# Fitting a helical minibinder to a Vibrio catalase

The chemical problem at this site was to cover a hydrophobic helical surface while accommodating the charges along its edge. The target, a Vibrio catalase or possibly one domain of it, presented leucine, methionine and aromatic side chains beside several carboxylates.

Target sequence: MKEDPQFKAVQTQLVGSVQQKAISNPRNFYQAGVLYRSLNEQDKQDLITNLAGDLNKVTDKEIKATMVSHFYRADKDYGTRLARATNTDLKQVAKLAAM

Starting binder, 94 residues: DEEEEEEEEEEKALQTIYIYGRIGANMLRDPPPKVRLLGLAVILGFMPEIMEYRDDDSPRIRELVRSVVKELLEVIKNKGIRKDIIEQFKEFLQ

Structure prediction before any mutation:
């Protein structure tokens, strides 16, 4: 059972003993996953469409794959849909997310 | 030779900072409140990487970082986001 993860995640990131280094903590993407899963299907589709539109302006494939891997780490469905929408290699995304 | 390689690294950094900023701003502007909160969680995850470029040797990179952070602050300032979160973004500008 998870307590109010929204407040806990934000407070943990901000109140960490070295705030700037604590802000780089991957737990921010965990919170994004929680919030993604709370969206209805239409909101998920809109989110993917908008995000892919921005990502498809990126010409460097390594940067694009890295960006998608963050969303995959947040939630597998989130990253999978985004990889498809951006023509990004899903195997590369999953590998980067596991690092 | 070295100048050409430095130019490529500069352009990659500019693309990275630009896309983080674009994603953050667009997710924070979306109408549904849960999407706005999701966007905030995402951009807080990216901010440490953006801030590594704050003092980069390249003036183009430094200016882009400042521009991105200012835009994000303006977006959250006008959307009814909690003051404690807004103060976090102001700290990033310091």
């Amino acid at each position: 059972m998870k307590e109010d993860p929204q407040f806990k995640a934000v407070q943990t990131q901000l109140v960490g003993s070295v705030q700037q280094k604590a802000i780089s903590n991957p737990r921010n993407f965990y919170q994004a996953g929680v919030l993604y899963r709370s969206l209805n299907e239409q909101d998920k589709q809109d989110l993917i469409t908008n995000l892919a539109g921005d990502l498809n302006k990126v010409t460097d494939k390594e940067i694009k794959a890295t960006m998608v891997s963050h969303f995959y780490r947040a939630d597998k469905d989130y990253g999978t849909r985004l990889a498809r929408a951006t023509n990004t290699d899903l195997k590369q995304v999953a590998k980067l997310a596991a690092m | 030779d070295e100048e050409e390689e430095e130019e490529e690294e500069e352009e990659k950094a500019l693309q990275t900072i630009y896309i983080y900023g674009r994603i953050g701003a667009n997710m924070l502007r979306d109408p549904p409140p849960k999407v706005r909160l999701l966007g905030l969680a995402v951009i807080l995850g990216f901010m440490p990487e953006i801030m590594e470029y704050r003092d980069d040797d390249s003036p183009r990179i430094r200016e882009l970082v400042r521009s991105v952070v200012k835009e994000l602050l303006e977006v959250i300032k006008n959307k009814g986001i909690r003051k404690d979160i807004i103060e976090q973004f102001k700290e990033f500008l310091q």

The binder met the target mainly through its first and second helices. Structures were computed, and every verdict on binding was a prediction from the modelled interface, not a measurement. Each trial edited the best design so far, called the template, and was compared with it.

## Trial 1: p.Ile19Gly/p.Lys34Ser

Predicted affinity decreased with p.Ile19Gly/p.Lys34Ser. Binder Ile19, in helix 1, had packed against target Asp54, Leu55, Val58 and Met67, and binder Lys34, in helix 2, against target Ser38 and Leu39. Shrinking both plausibly cost packing, although the variant could not be placed reliably on the target.

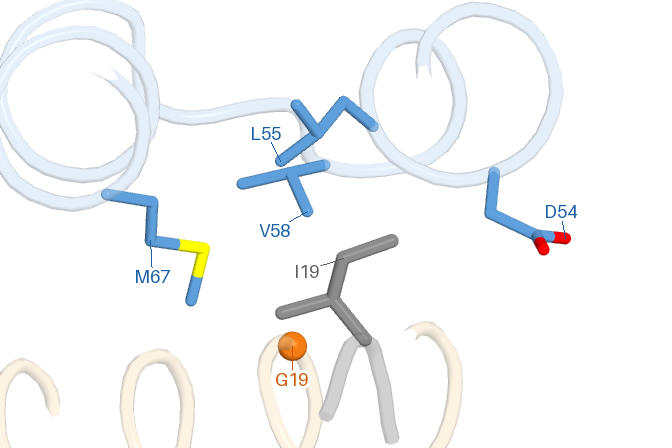
Binder p.Ile19Gly near target Asp54, Leu55, Val58 and Met67, with the old side chain gray, the new orange and target residues blue. The close-ups each come from a single predicted structure, whose polar contacts are dashed; the description keeps to bonds found in a majority of the models.

## Trial 2: p.Lys34Gly/p.Gln88Ser

The pair p.Lys34Gly/p.Gln88Ser underperformed badly in silico, leaving the binding mode uncertain. Glycine removed the side chain that had lain against target Leu39 and may have loosened helix 2. Binder Gln88, in helix 4, had only grazed target Leu14.

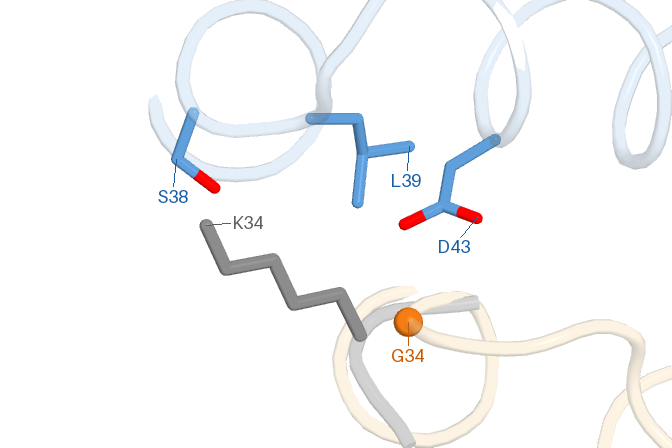
Binder p.Lys34Gly near target Ser38, Leu39 and Asp43.

## Trial 3: p.Ile19Ala/p.Leu37Val

With p.Ile19Ala/p.Leu37Val, predicted affinity fell and no dependable complex emerged. Alanine offered only a methyl group where binder Ile19 had packed, and valine had less reach than binder Leu37, which had rested on target Leu35. Either could have cost hydrophobic contact.

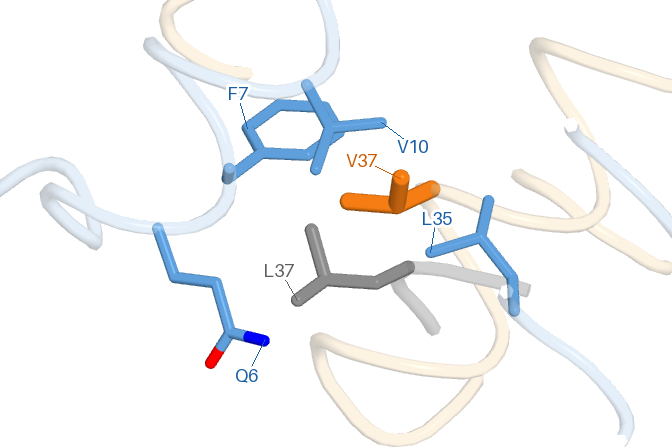
Binder p.Leu37Val near target Gln6, Phe7, Val10 and Leu35.

## Trial 4: p.Gln15Asn/p.Thr16Met

The helix 1 edits p.Gln15Asn/p.Thr16Met underperformed in silico. Binder Gln15 had hydrogen-bonded to the backbone of target loop residues Thr59 and Asp60 and packed on target Ile63, which binder Thr16 merely brushed. Asparagine may have been too short for those bonds, but the model was too uncertain to tell.

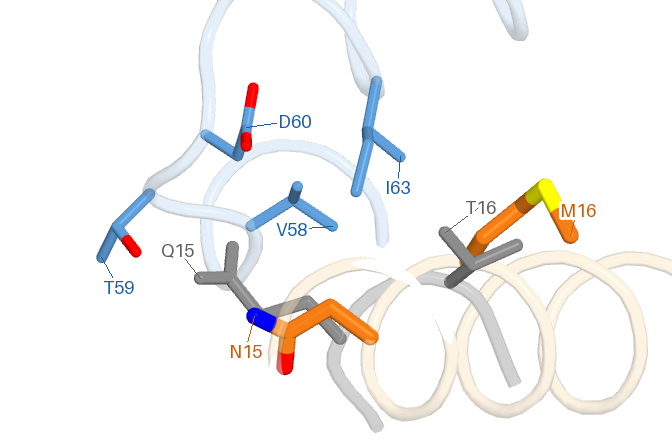
Binder p.Gln15Asn/p.Thr16Met near target Val58, Thr59, Asp60 and Ile63.

## Trial 5: p.Lys34Pro/p.Val42Ile

Predicted affinity dropped sharply with p.Lys34Pro/p.Val42Ile, and the binder's placement became unclear. Proline lacked the reach of binder Lys34, while isoleucine added bulk where binder Val42 already met target Phe71. Lost packing and crowding were both possible.

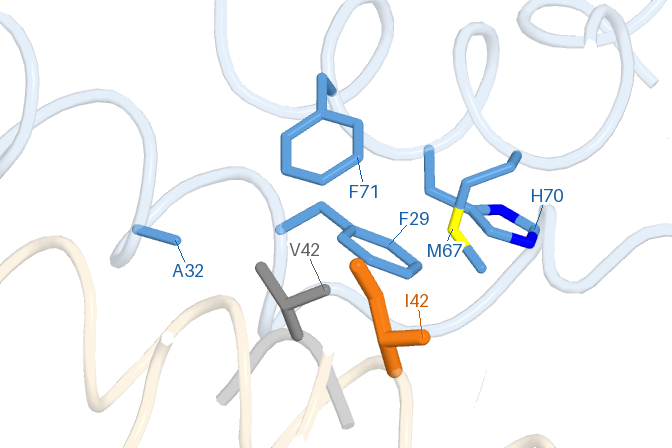
Binder p.Val42Ile near target Phe29, Ala32, Met67, His70 and Phe71.

## Trial 6: p.Lys12Arg/p.Leu37Phe

The combination p.Lys12Arg/p.Leu37Phe greatly underperformed in silico. Binder Lys12 had formed a salt bridge with target Asp60 and packed on target Ile63. Arginine kept the charge and phenylalanine kept binder position 37 hydrophobic, so shape may have mattered, though no trustworthy pose was available.

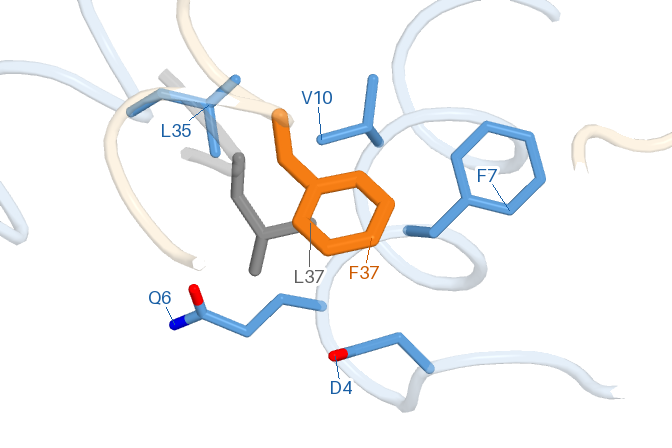
Binder p.Leu37Phe near target Asp4, Gln6, Phe7, Val10 and Leu35.

## Trial 7: p.Leu44Phe/p.Pro48Lys

Introducing p.Leu44Phe/p.Pro48Lys lowered predicted affinity and left the complex ill defined. In helix 2, binder Leu44 had skimmed target Asn28, and binder Pro48 had packed on target Ile23. Replacing a compact ring with a flexible, charged chain may have disturbed that contact, but the phenylalanine could also have contributed.

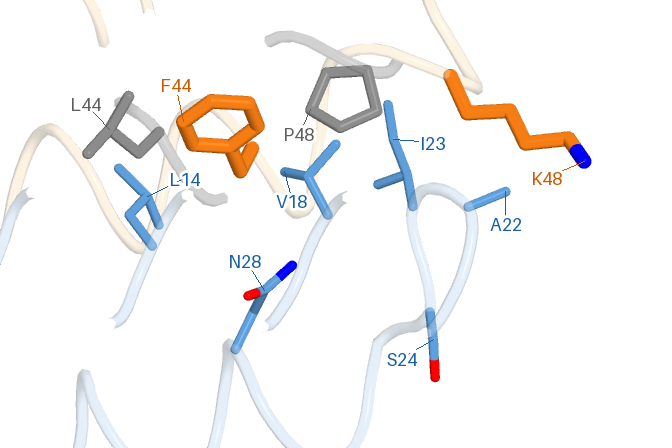
Binder p.Leu44Phe/p.Pro48Lys near target Leu14, Val18, Ala22, Ile23, Ser24 and Asn28.

## Trial 8: p.Thr16Ser/p.Gly45Arg

A large decrease in predicted affinity followed p.Thr16Ser/p.Gly45Arg, with no convincing pose. Serine trimmed a marginal contact with target Ile63. Binder Gly45 had lightly touched target Asn28 and Phe29, so there may have been little room for arginine.

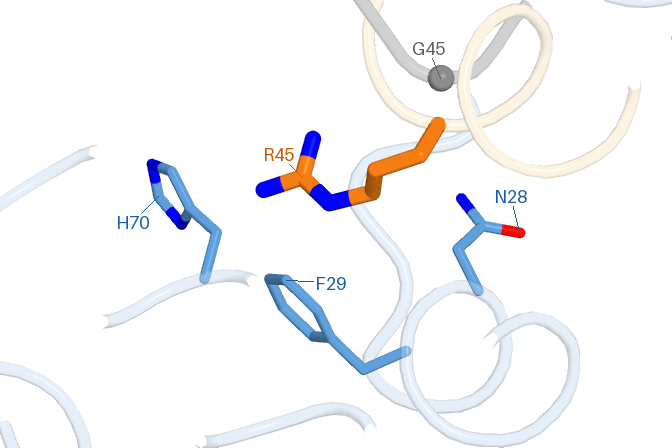
Binder p.Gly45Arg near target Asn28, Phe29 and His70.

## Trial 9: p.Ala41Gln/p.Gly45Tyr

The variant p.Ala41Gln/p.Gly45Tyr underperformed in silico and was not modelled with confidence. Binder Ala41 had sat against target Gln31 and Ala32, one helical turn from binder Gly45. A long polar chain and an aromatic ring together may have overfilled this face of helix 2.

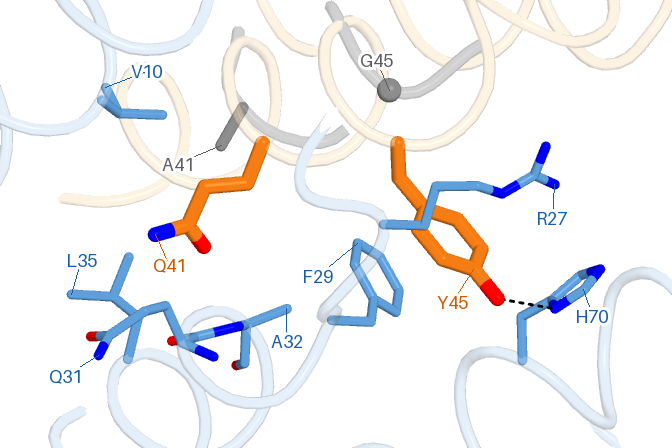
Binder p.Ala41Gln/p.Gly45Tyr near target Val10, Arg27, Phe29, Gln31, Ala32, Leu35 and His70.

## Trial 10: p.Thr16Ile/p.Leu38Val

Predicted affinity declined with p.Thr16Ile/p.Leu38Val. Binder Leu38 had nestled among target Ala32, Leu35, Tyr36 and Tyr78, and the shorter valine probably filled that space less well. The new contacts, including those of binder Ile16, remained unresolved.

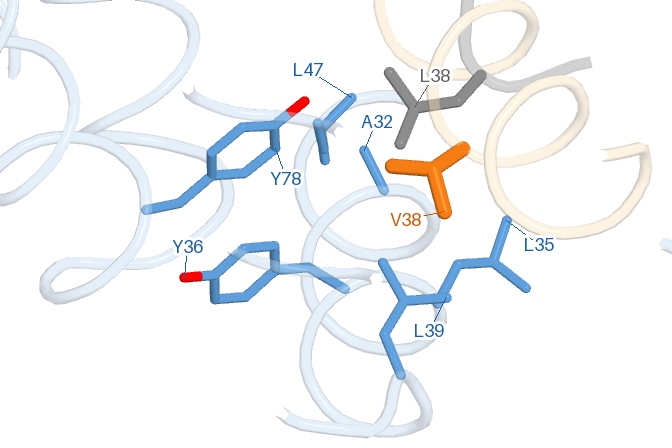
Binder p.Leu38Val near target Ala32, Leu35, Tyr36, Leu39, Leu47 and Tyr78.

## Trial 11: p.Ala41Val/p.Leu44Glu

Predicted affinity increased with p.Ala41Val/p.Leu44Glu, and both edits entered the template. Binder Val41 kept alanine's contacts with target Gln31 and Ala32 and reached target Asn28 and Leu35 as well. Binder Glu44 stayed peripheral, brushing target Val18, Asn25 and Asn28.

Elsewhere, binder Pro32 gained contact with target Asp43, while binder Leu38 lost target Tyr36 and binder Phe46 lost target Phe29. Compact nonpolar bulk plausibly suited position 41 better than glutamine had, but valine was never tested alone.

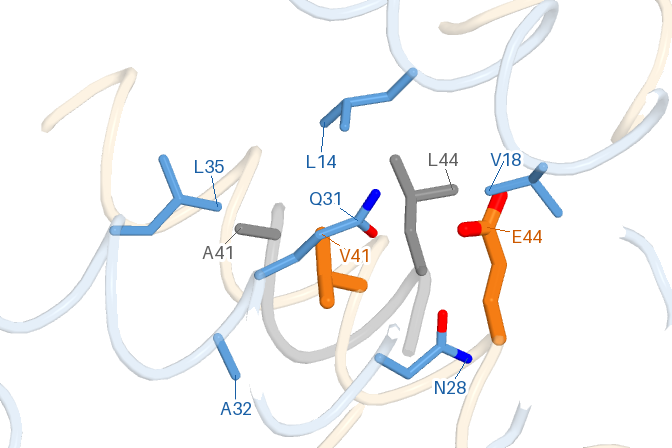
Binder p.Ala41Val/p.Leu44Glu near target Leu14, Val18, Asn28, Gln31, Ala32 and Leu35.

## Trial 12: p.Arg36Leu/p.Leu37Met

Against the new template, p.Arg36Leu/p.Leu37Met underperformed heavily in silico. The binder shifted, yet its Met37 still packed on target Leu35, and its position 36 made no persistent target contact before or after. These contacts did not explain the loss.

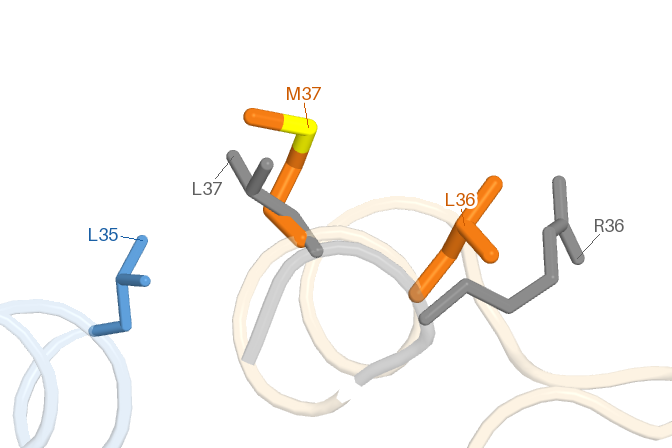
Binder p.Arg36Leu/p.Leu37Met and target Leu35, with the old binder laid onto the new pose.

## Trial 13: p.Tyr20Ile/p.Asn26Thr

The helix 1 pair p.Tyr20Ile/p.Asn26Thr outperformed the template in silico and was carried forward. Binder Thr26 preserved asparagine's hydrogen bond to target Asp54 and added packing on target Asn50, consistent with threonine offering both a hydroxyl and a methyl group. Binder Ile20 only grazed target Met67, where tyrosine had packed.

The pose moved, bringing binder Met27 onto target Leu47 and returning binder Leu38 to target Tyr36. The gain may have come from this reseating, and neither edit could be credited separately.

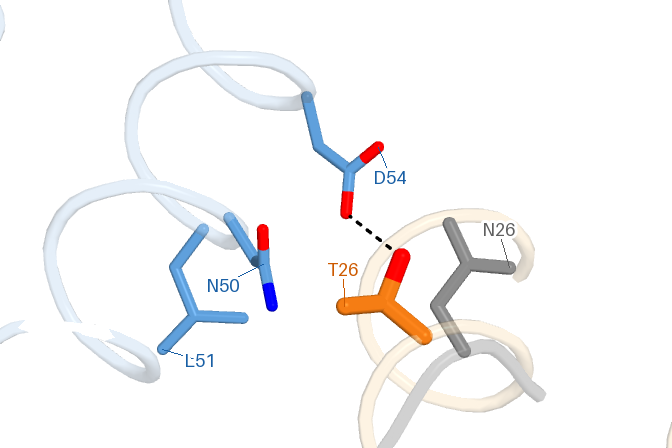
Binder p.Asn26Thr near target Asn50, Leu51 and Asp54.

## Trial 14: p.Leu38Met/p.Phe46Ile

With p.Leu38Met/p.Phe46Ile, predicted affinity decreased steeply. Binder Met38 retained leucine's partners and added target Leu47, but binder Ile46 met target Phe29 instead of the Met67 and His70 that phenylalanine had covered.

In the shifted pose, binder Gln15 lost its hydrogen bonds to target Thr59, binder Leu37 left target Leu35, and binder Arg22 approached the similarly charged target Lys57. These changes apparently outweighed the added packing.

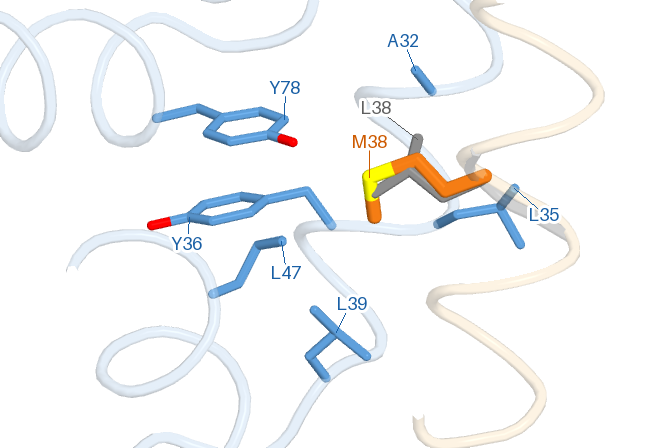
Binder p.Leu38Met near target Ala32, Leu35, Tyr36, Leu39, Leu47 and Tyr78, with the old binder laid onto the new pose.

## Trial 15: p.Lys12Asn/p.Pro48Tyr

In silico, p.Lys12Asn/p.Pro48Tyr underperformed the template. Binder Lys12 had by now paired with target Glu62, and neutral asparagine lost that salt bridge while staying on target Ile63. Binder Tyr48 just touched target Ala22, whereas proline had packed on target Gln20. The binder also moved, and its Gln15 lost a hydrogen bond to target Thr59, suggesting weaker anchoring on both helices.

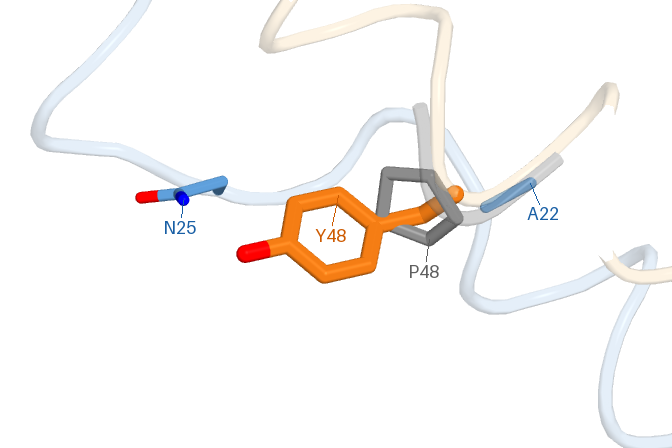
Binder p.Pro48Tyr near target Ala22 and Asn25, with the old binder laid onto the new pose.

## Trial 16: p.Ile19Arg/p.Leu37Met

Predicted affinity fell markedly with p.Ile19Arg/p.Leu37Met, and no reliable pose remained. Arginine put a charge where binder Ile19 had met target Leu55, Val58 and Met67, probably a poor match despite nearby target Asp54. Binder Met37 had also appeared in an earlier large loss, so the blame could not be assigned.

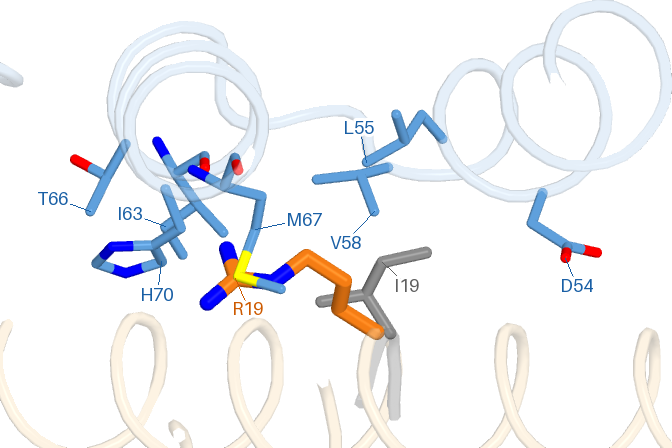
Binder p.Ile19Arg near target Asp54, Leu55, Val58, Ile63, Thr66, Met67 and His70, with the variant laid onto the earlier design's pose.

## The best design

The template from trial 13, carrying p.Tyr20Ile/p.Asn26Thr/p.Ala41Val/p.Leu44Glu, was the best overall. It far outperformed the starting binder in silico, with a confidently modelled interface.

Final binder: DEEEEEEEEEEKALQTIYIIGRIGATMLRDPPPKVRLLGLVVIEGFMPEIMEYRDDDSPRIRELVRSVVKELLEVIKNKGIRKDIIEQFKEFLQ

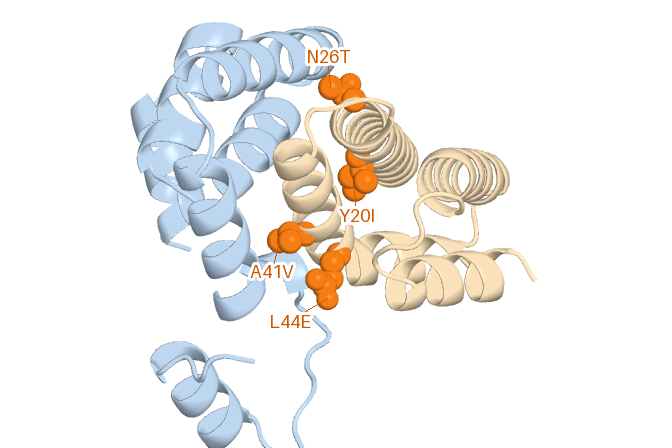
The final complex, with the target pale blue, the binder pale orange and side chains that differ from the start as orange spheres.

## What this target wanted from a binder

Because all edits came in pairs, preferences at single positions remained inferences. The predictions favored a hydrophobic core on helix 1, with binder Ile19, Ile23 and Met27 covering target Leu47, Leu51, Leu55, Val58, Met67 and Phe71. Around it they favored a positive charge at binder position 12 for the target's carboxylates, glutamine at 15 to reach the target's loop backbone, and a small hydrogen-bond donor at 26 for target Asp54.

On helix 2, they favored binder Lys34 and Val35 against target Leu39, leucines at 37 and 38 around target Leu35, compact valine at 41, an aromatic ring at 46 against target Met67 and His70, and proline at 48. Peripheral binder position 44 tolerated a charge.

The predictions argued against shrinking or charging binder Ile19, shortening Gln15 or Lys34, and placing bulky side chains at Gly45. Even conservative replacements of binder Lys12, Leu37, Leu38 and Val42 appeared only in designs with lower predicted affinity.